# Nanobody mutations against an Idiomarina helix-turn-helix protein

Target, a helix-turn-helix protein from Idiomarina (possibly one domain of it): MEDITLLKKGQLAEIFNTSVSSIERMMRDYNRLYKGGYESDAKRCCPSPVYFSGGGTVRFSVQDISSFLNHLDDIEVL

Starting nanobody, numbered sequentially along the chain: QVQLVESGGGLVQAGGSLRLSCAASGYTSSIKAYGWFRQAPGKEREGVAAMHTSIDVTLYADSVKGRFTISRDKGKNTVYLQMDSLKPEDTATYYCAAGNSLRSISSFTQWGQGTQVTVSS

Modelled complex:
Amino acid sequence: MEDITLLKKGQLAEIFNTSVSSIERMMRDYNRLYKGGYESDAKRCCPSPVYFSGGGTVRFSVQDISSFLNHLDDIEVL
Amino acid sequence: QVQLVESGGGLVQAGGSLRLSCAASGYTSSIKAYGWFRQAPGKEREGVAAMHTSIDVTLYADSVKGRFTISRDKGKNTVYLQMDSLKPEDTATYYCAAGNSLRSISSFTQWGQGTQVTVSS
Repeated sequence: MEDITLLKKGQLAEIFNTSVSSIERMMRDYNRLYKGGYESDAKRCCPSPVYFSGGGTVRFSVQDISSFLNHLDDIEVL
Repeated sequence: QVQLVESGGGLVQAGGSLRLSCAASGYTSSIKAYGWFRQAPGKEREGVAAMHTSIDVTLYADSVKGRFTISRDKGKNTVYLQMDSLKPEDTATYYCAAGNSLRSISSFTQWGQGTQVTVSS
């Protein structure tokens, strides 16, 4: 039984009670930190994006979100 | 204004089960998220489980995954925490909380007074 669910960008915005634009800024910060080798910092910035073929579709792992209740007080919006 | 009242706590032997209830009343239509938190003496309050009211998502602390289940009865404005395979380290005061987001613990602005769960060996 898996507790992993993939959320659309708009669904993530809804559960965070924020705008899609804010999610997009979090994703940009994630990508910058991840490419720089700061994976832990990237994950604190945004739930890990998962990209589908073509790059036009993105989803977010609920598993990363599930860990946040103990640590997400450290997550900052851009 | 929202009121949250927990019930169902008690003393149980390790390996046992308990079901906590959280009855919400007042302006419950303003609630977008529910969560269960716990605090043991001398420790920081920690998130246990949470759910959103419209997006089908549930969140669990790693320490309780596979043992605890959060659920909601929308018709009764009641949120539950089913706790199975209980361990002594689950001993804590359990709090129900409500808010407008799953983003952080600070988004949970309404809190119950807590119910004690004690798990003995």

All structures and outcomes here are computed predictions, not experimental measurements.

## Trial 1

Q: In CDR3, binder Ser101 hydrogen-bonds to the backbone of target Ile15 and Phe16. Binder Leu102 forms a backbone hydrogen bond with Ile15 and contacts target Phe68. Is the binder improved by p.Ser101Trp/p.Leu102Met?

A: It appears not; predicted binding worsens sharply, and no reliable pose emerges. Tryptophan may be too bulky for serine's place, though the mutations cannot be judged separately.

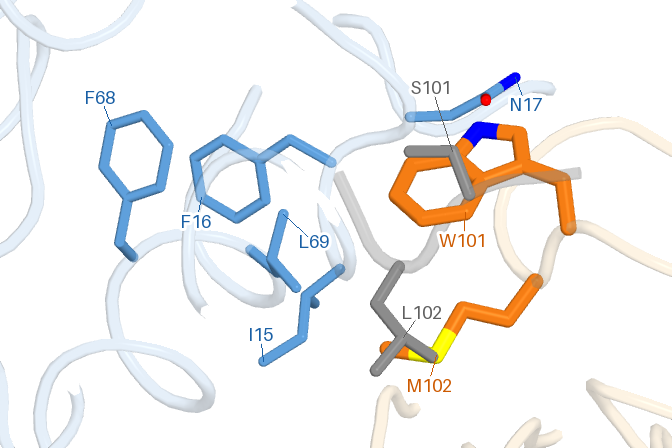
Mutations p.Ser101Trp/p.Leu102Met near target Ile15, Phe16 and Phe68, with old side chains gray, new ones orange and target residues blue. Here and below, any dashes link polar atoms that lie close in one sampled model; the text goes by what most predictions agree on, which may be fewer bonds.

## Trial 2

Q: Binder Ala50, in CDR2, grazes target Leu69. How does p.Ala50Ser affect affinity?

A: Predicted affinity decreases greatly, and the complex cannot be modelled confidently. A hydroxyl may be unwelcome beside leucine, but so faint a contact hardly explains the drop.

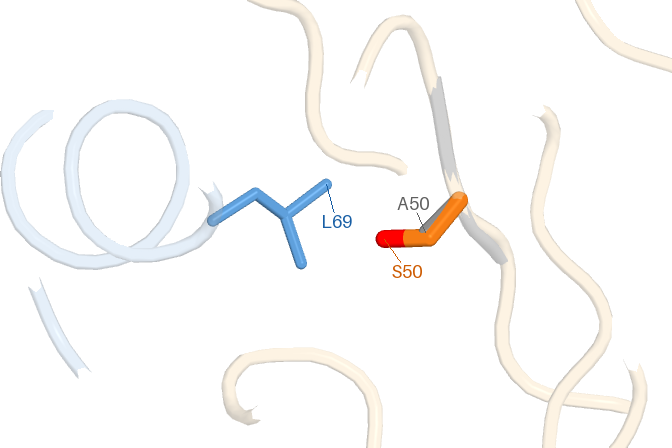
Mutation p.Ala50Ser, overlaid on the baseline pose, beside target Leu69.

## Trial 3

Q: Binder Asp56, in CDR2, has no consistent target contact. Does p.Asp56Pro bring about stronger binding?

A: Yes, much stronger binding is predicted, and this becomes the baseline. The pose shifts: Pro56 rests against target Met1 and Ile4 and forms a backbone hydrogen bond with Ile4. Binder Thr58 gains a hydrogen bond to target Asp3, binder Val57 and Leu102 settle against target Ile15, and binder Gly47 loses its bond to target Asn70. Proline probably shapes the loop to meet the target's N-terminus, while removing a negative charge near that acidic stretch.

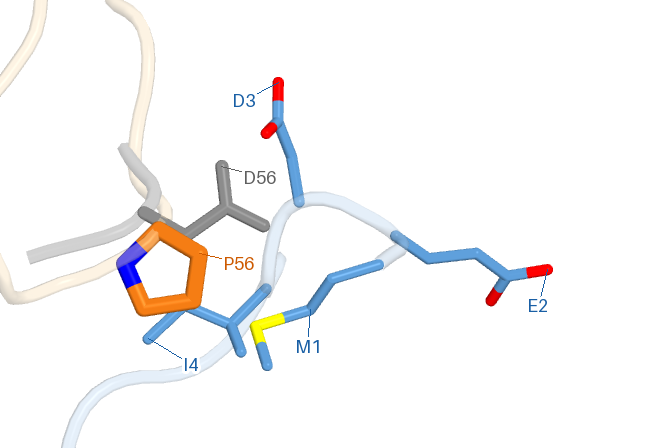
Mutation p.Asp56Pro beside target Met1, Glu2, Asp3 and Ile4.

## Trial 4

Q: Binder Ile55 (CDR2) contacts target Gln11, Glu14 and Ile15, and binder Arg103 (CDR3) lies against target Phe16. Would switching to p.Ile55Val/p.Arg103Tyr improve our hit?

A: No, a predicted setback. Val55 keeps those contacts and adds target Leu7, Tyr103 spreads across target Phe16, Phe68, Leu72 and Ile75, and binder Ser54 bonds to Glu14. However, the hydrogen bonds to target Ile4 and Asp3 vanish, which may outweigh the gains.

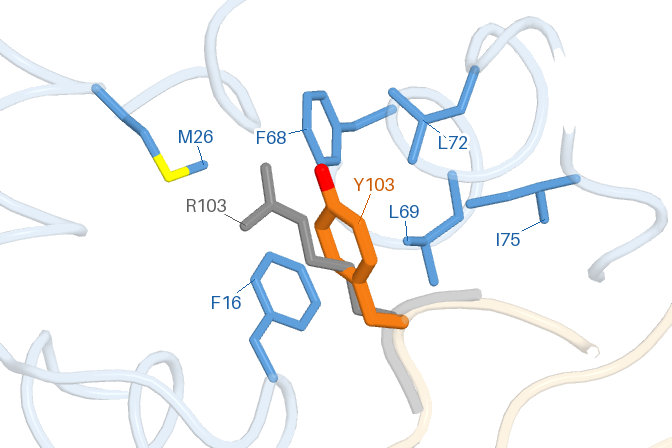
Mutation p.Arg103Tyr among target Phe16, Phe68, Leu72 and Ile75.

## Trial 5

Q: Binder His52 (CDR2) touches target Glu14 and Ile15, while binder Arg103 touches target Phe16. Is p.His52Tyr/p.Arg103Lys an improvement?

A: It appears not; predicted binding is far worse, with no dependable pose. Tyrosine may crowd the target helix, or lysine may be a poor substitute for arginine's flat tip.

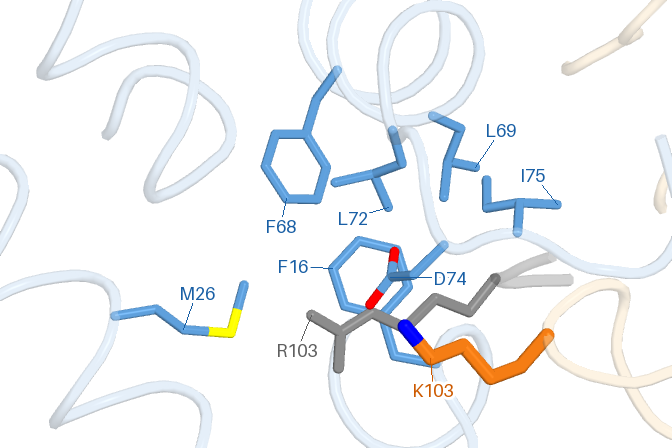
Mutation p.Arg103Lys near target Phe16, Met26 and Phe68.

## Trial 6

Q: Binder Pro56 contacts target Met1 and Ile4, with a backbone bond to the latter. What does p.Pro56Val do to affinity?

A: Predicted affinity falls steeply. Val56 merely brushes target Thr5, binder Thr58 loses target Asp3, and binder Val57 leaves target Ile15. Valine is also small and nonpolar, so proline's backbone constraint is probably what matters.

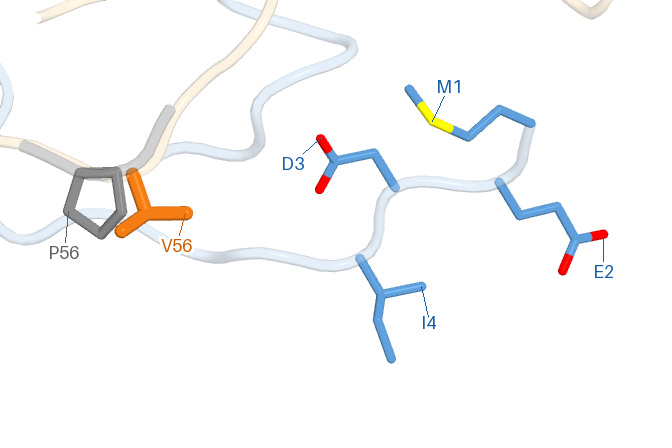
Mutation p.Pro56Val beside target Met1 through Ile4.

## Trial 7

Q: Binder Arg103 rests on target Phe16. Does p.Arg103Tyr alone bind more strongly than the baseline?

A: No, predicted binding weakens. Tyr103 reaches target Phe16, Phe68 and Leu72, but binder Ser101, now touching target Asn17, loses its bonds to the backbone of target Ile15 and Phe16. Binder Val57 also leaves Ile15. Accommodating the ring may pull CDR3 out of position.

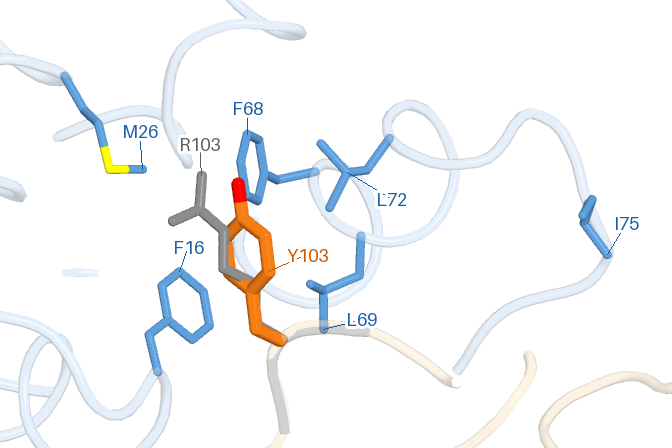
Mutation p.Arg103Tyr among target Phe16, Phe68 and Leu72.

## Trial 8

Q: Would p.Arg103Ile, replacing the same binder arginine against target Phe16, improve our hit?

A: No, a large predicted setback. Ile103 still touches Phe16, and binder Ile55 and Leu59 gain contacts, but binder Pro56 loses target Ile4 and binder Val57 loses target Ile15. Nonpolar contact with Phe16 seems insufficient; arginine's reach or charge may help.

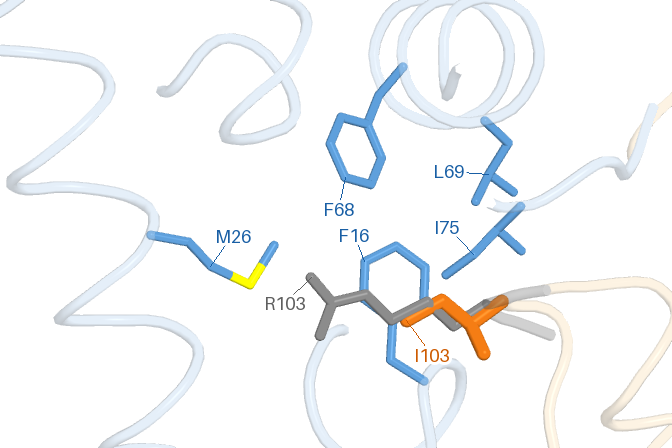
Mutation p.Arg103Ile near target Phe16, Met26 and Phe68.

## Trial 9

Q: Binder Ser54 (CDR2) skims target Glu14, and binder Leu102 holds target Ile15 through packing and a backbone bond. Is the binder improved by p.Ser54Asp/p.Leu102Tyr?

A: It appears not; predicted binding worsens greatly, and the pose is uncertain. Aspartate could repel Glu14, or tyrosine could overfill leucine's space.

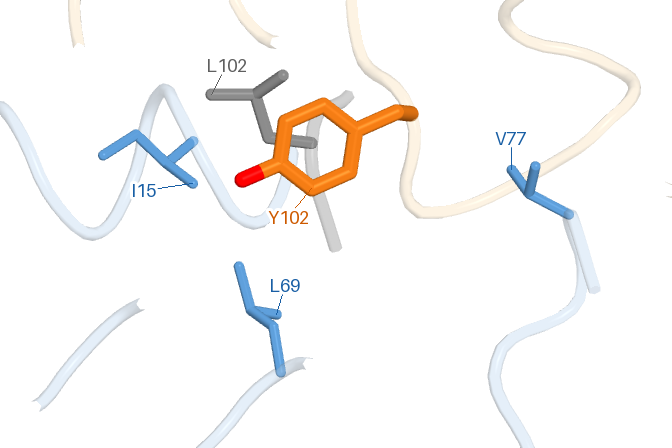
Mutation p.Leu102Tyr near target Ile15, Leu69 and Val77.

## Trial 10

Q: Binder Ile55 lies against target Gln11, Glu14 and Ile15, and binder Asn100 (CDR3) grazes target Asn17. How does p.Ile55Leu/p.Asn100Leu affect affinity?

A: Predicted affinity decreases. Leu55 keeps the same partners, and Leu100 only skims Glu14 and Asn17. Binder residues 57 to 59 gain contacts at target Ile65 and Ser66 as the links to target Asp3 and Ile4 disappear, apparently a poor exchange.

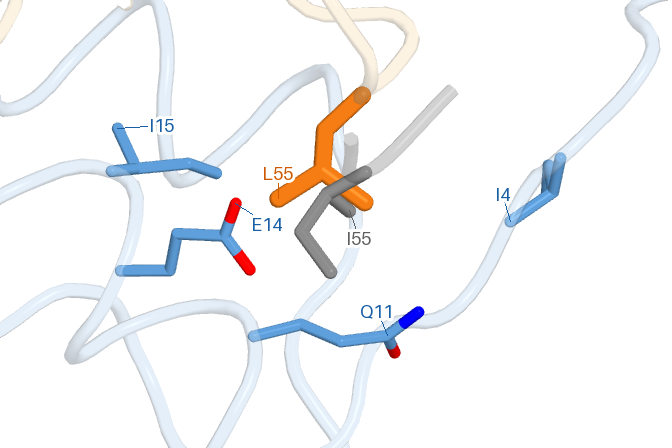
Mutation p.Ile55Leu beside target Ile4, Gln11, Glu14 and Ile15.

## Trial 11

Q: Binder Pro56 engages target Met1 and Ile4, and binder Val57 touches target Ile15. Does p.Pro56Leu/p.Val57Lys strengthen binding?

A: No, predicted binding weakens severely, leaving no trustworthy pose. Losing proline could suffice, as trial 6 suggests, and lysine also brings charge into nonpolar surroundings.

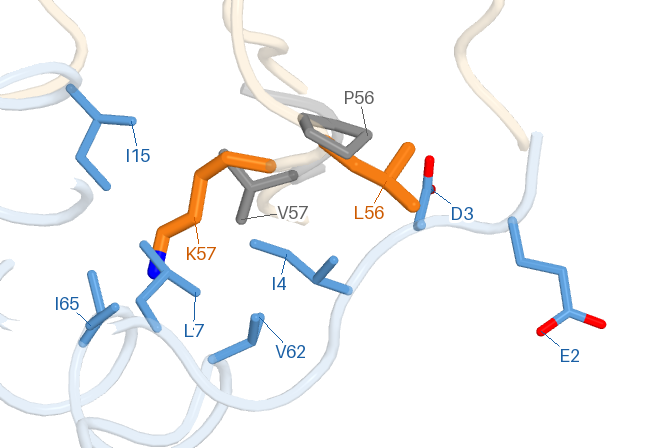
Mutations p.Pro56Leu/p.Val57Lys, overlaid on the baseline pose, near target Ile4, Leu7 and Ile15.

## Trial 12

Q: Binder Ser54 lightly touches target Glu14, while binder Pro56 meets target Met1 and Ile4. Would p.Ser54Arg/p.Pro56Tyr improve our hit?

A: No, a predicted setback. Arg54 forms a salt bridge with Glu14, but Tyr56 only brushes target Asp3 and Thr5, and binder Val57 moves from target Ile15 to Leu7. The bridge may partly offset losing proline, although Arg54 is never tested alone.

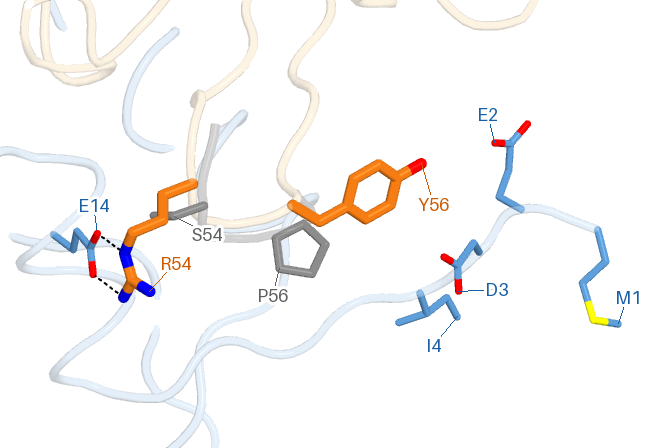
Mutations p.Ser54Arg/p.Pro56Tyr near target Asp3, Ile4 and Glu14.

## Trial 13

Q: Binder Leu102 sits against target Ile15 and bonds to its backbone. Is p.Leu102Arg an improvement?

A: It appears not; predicted binding deteriorates sharply, with no convincing pose. A long, charged side chain probably fits this nonpolar spot badly.

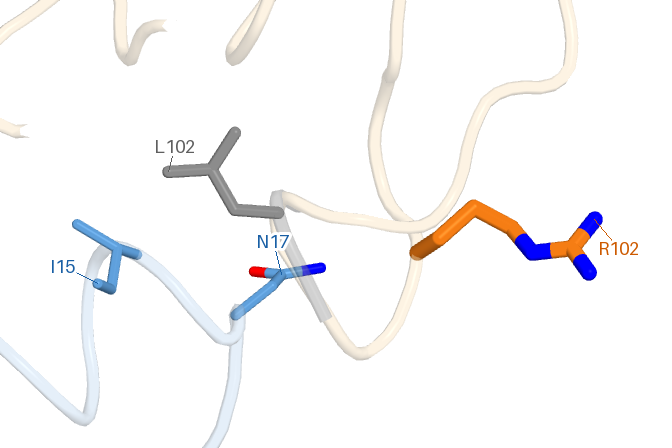
Mutation p.Leu102Arg, overlaid on the baseline pose, near target Ile15 and Asn17.

## Trial 14

Q: Binder Asn100 skims target Asn17, and binder Arg103 contacts target Phe16. What is the effect of p.Asn100Lys/p.Arg103Ile on affinity?

A: Predicted affinity drops greatly, and the binder cannot be placed reliably. Ile103 alone is already costly, so this says little about Lys100.

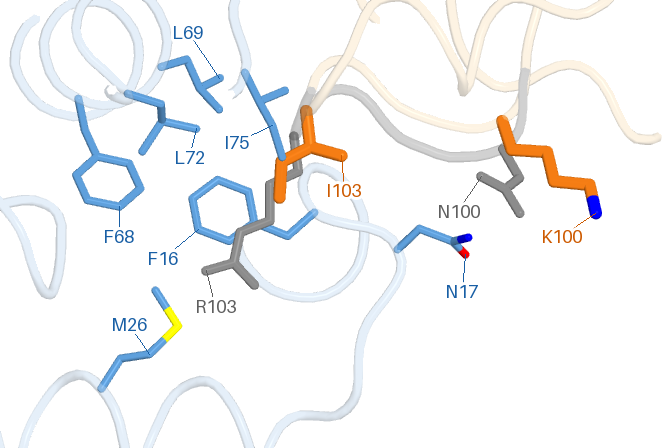
Mutations p.Asn100Lys/p.Arg103Ile near target Phe16, Asn17 and Met26.

## Trial 15

Q: Binder Thr58, in CDR2, touches and hydrogen-bonds to target Asp3. Does p.Thr58Pro bring about stronger binding?

A: No, much weaker binding is predicted. The pose shifts, Pro58 just grazes target Val62, and binder Pro56 and Val57 lose target Ile4 and Ile15, respectively. Proline cannot donate a hydrogen bond and may distort the strand here.

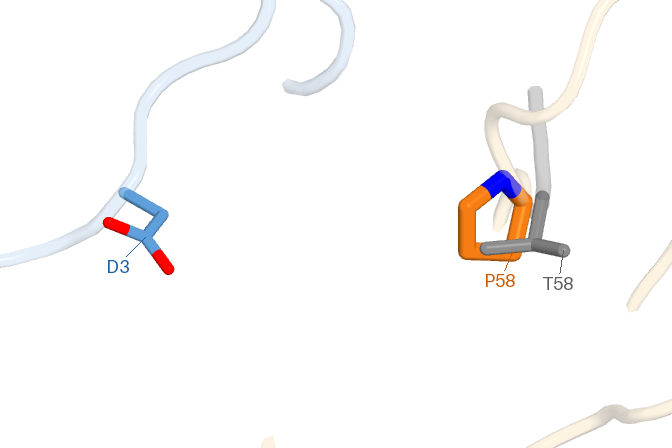
Mutation p.Thr58Pro beside target Asp3.

## Trial 16

Q: Binder Val57 rests on target Ile15. Would switching to p.Val57Ala improve our hit?

A: No, a major predicted setback. Ala57 still touches Ile15, but the pose shifts. The contacts alone do not explain the loss; valine's bulk may help seat the loop.

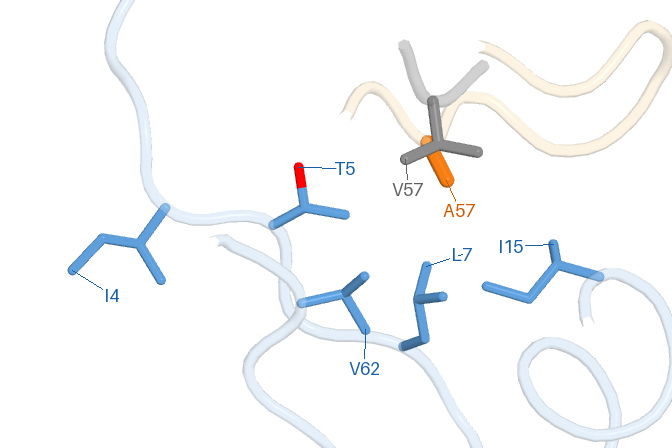
Mutation p.Val57Ala among target Ile4, Leu7, Ile15 and Val62.

## Trial 17

Q: Binder Ser101 bonds to the backbone of target Ile15 and Phe16, and binder Leu102 also holds Ile15. Is the binder improved by p.Ser101Tyr/p.Leu102Ile?

A: It appears not; predicted binding is far worse, and no pose is credible. As in trial 1, an aromatic ring may not fit at 101, though the change at 102 could also contribute.

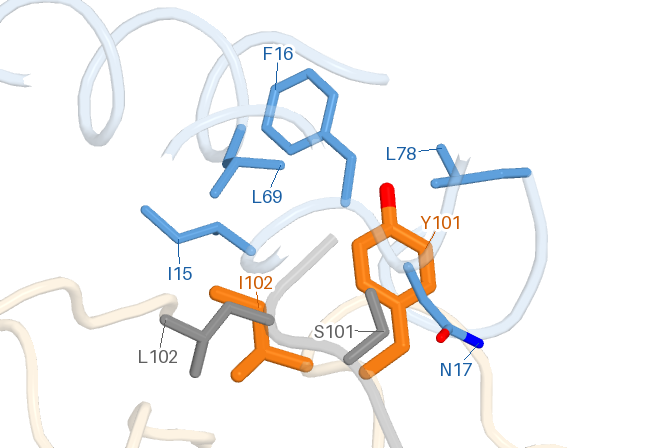
Mutations p.Ser101Tyr/p.Leu102Ile near target Ile15, Phe16 and Asn17.

## Trial 18

Q: Binder Leu59 (CDR2) only brushes target Val62, Ile65, Leu69 and Leu78, and binder Ile105 (CDR3) grazes target Ile75. How does p.Leu59Phe/p.Ile105Val affect affinity?

A: Predicted affinity increases, and both mutations enter the baseline. Phe59 nestles against target Ile15, Val62, Ile65, Ser66 and Leu69, while Val105 skims Leu78 and binder Val57 leaves Ile15. The ring plausibly fills a loosely occupied hydrophobic patch, but neither mutation is tested alone.

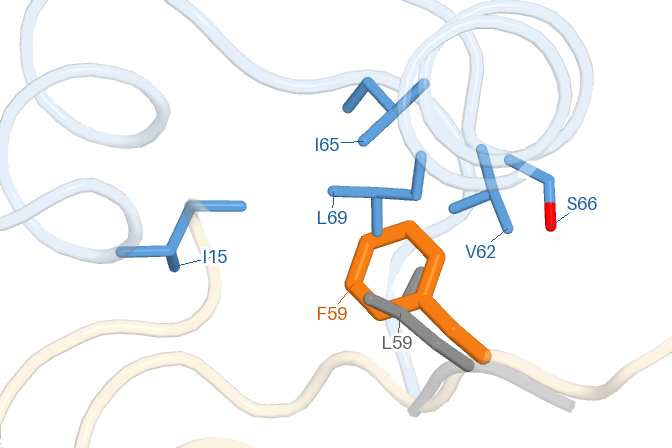
Mutation p.Leu59Phe among target Ile15, Val62, Ile65, Ser66 and Leu69.

## Trial 19

Q: Binder Thr58 hydrogen-bonds to target Asp3, and binder Ser104 (CDR3) lightly touches target Leu72. Does p.Thr58Lys/p.Ser104Gly bind more strongly than the baseline?

A: Yes, stronger binding is predicted, and both mutations are kept. Lys58 lies against Asp3 and forms a salt bridge, Gly104 skims target Leu69, Leu72 and Asp74, and binder Val57 gains target Leu7. Charge pairing may explain the gain, though glycine's flexibility could share the credit.

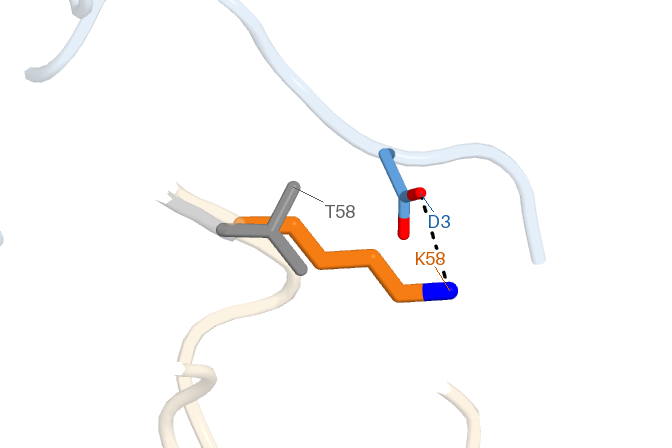
Mutation p.Thr58Lys beside target Asp3.

## What this target wants

The best design carries p.Asp56Pro/p.Thr58Lys/p.Leu59Phe/p.Ser104Gly/p.Ile105Val. It is predicted to bind far better than the starting nanobody, with a confidently modelled interface.

Final sequence: QVQLVESGGGLVQAGGSLRLSCAASGYTSSIKAYGWFRQAPGKEREGVAAMHTSIPVKFYADSVKGRFTISRDKGKNTVYLQMDSLKPEDTATYYCAAGNSLRGVSSFTQWGQGTQVTVSS

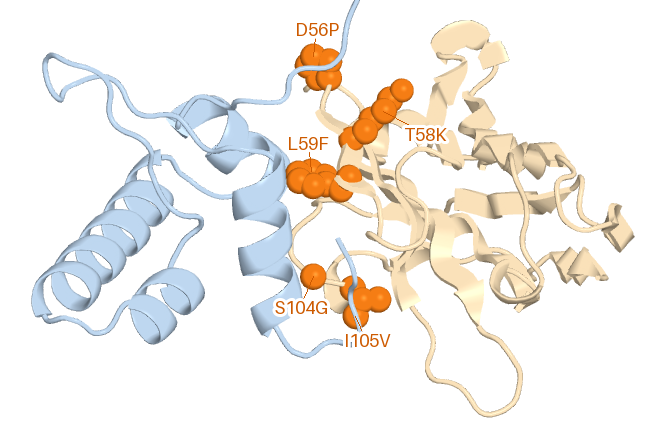
The final complex, with the target pale blue, the binder pale orange and side chains that differ from the start as orange spheres.

The predictions favor a CDR2 that grips the target's N-terminus. Binder Pro56, against target Ile4, is the clearest single gain, and a hydrogen-bond donor at 58, apparently best a positive one, suits target Asp3.

They also favor close packing around target Ile15 by binder His52, Ile55, Val57, Phe59 and Leu102, with the aromatic ring at 59 extending to target Val62 and Ile65. In CDR3, they favor keeping small Ser101 and long Arg103 against target Phe16. Binder Gly104 and Val105 arrive only with other mutations, so their own value is uncertain.

The predictions argue against replacing binder Pro56, shrinking Val57, or putting serine at 50, proline at 58, arginine at 102, or tyrosine or isoleucine at 103. Aromatics at 101 look risky, though they are tried only in pairs. Extra contacts tend not to pay when they cost the hydrogen bonds to target Asp3, Ile4 or the Ile15–Phe16 backbone.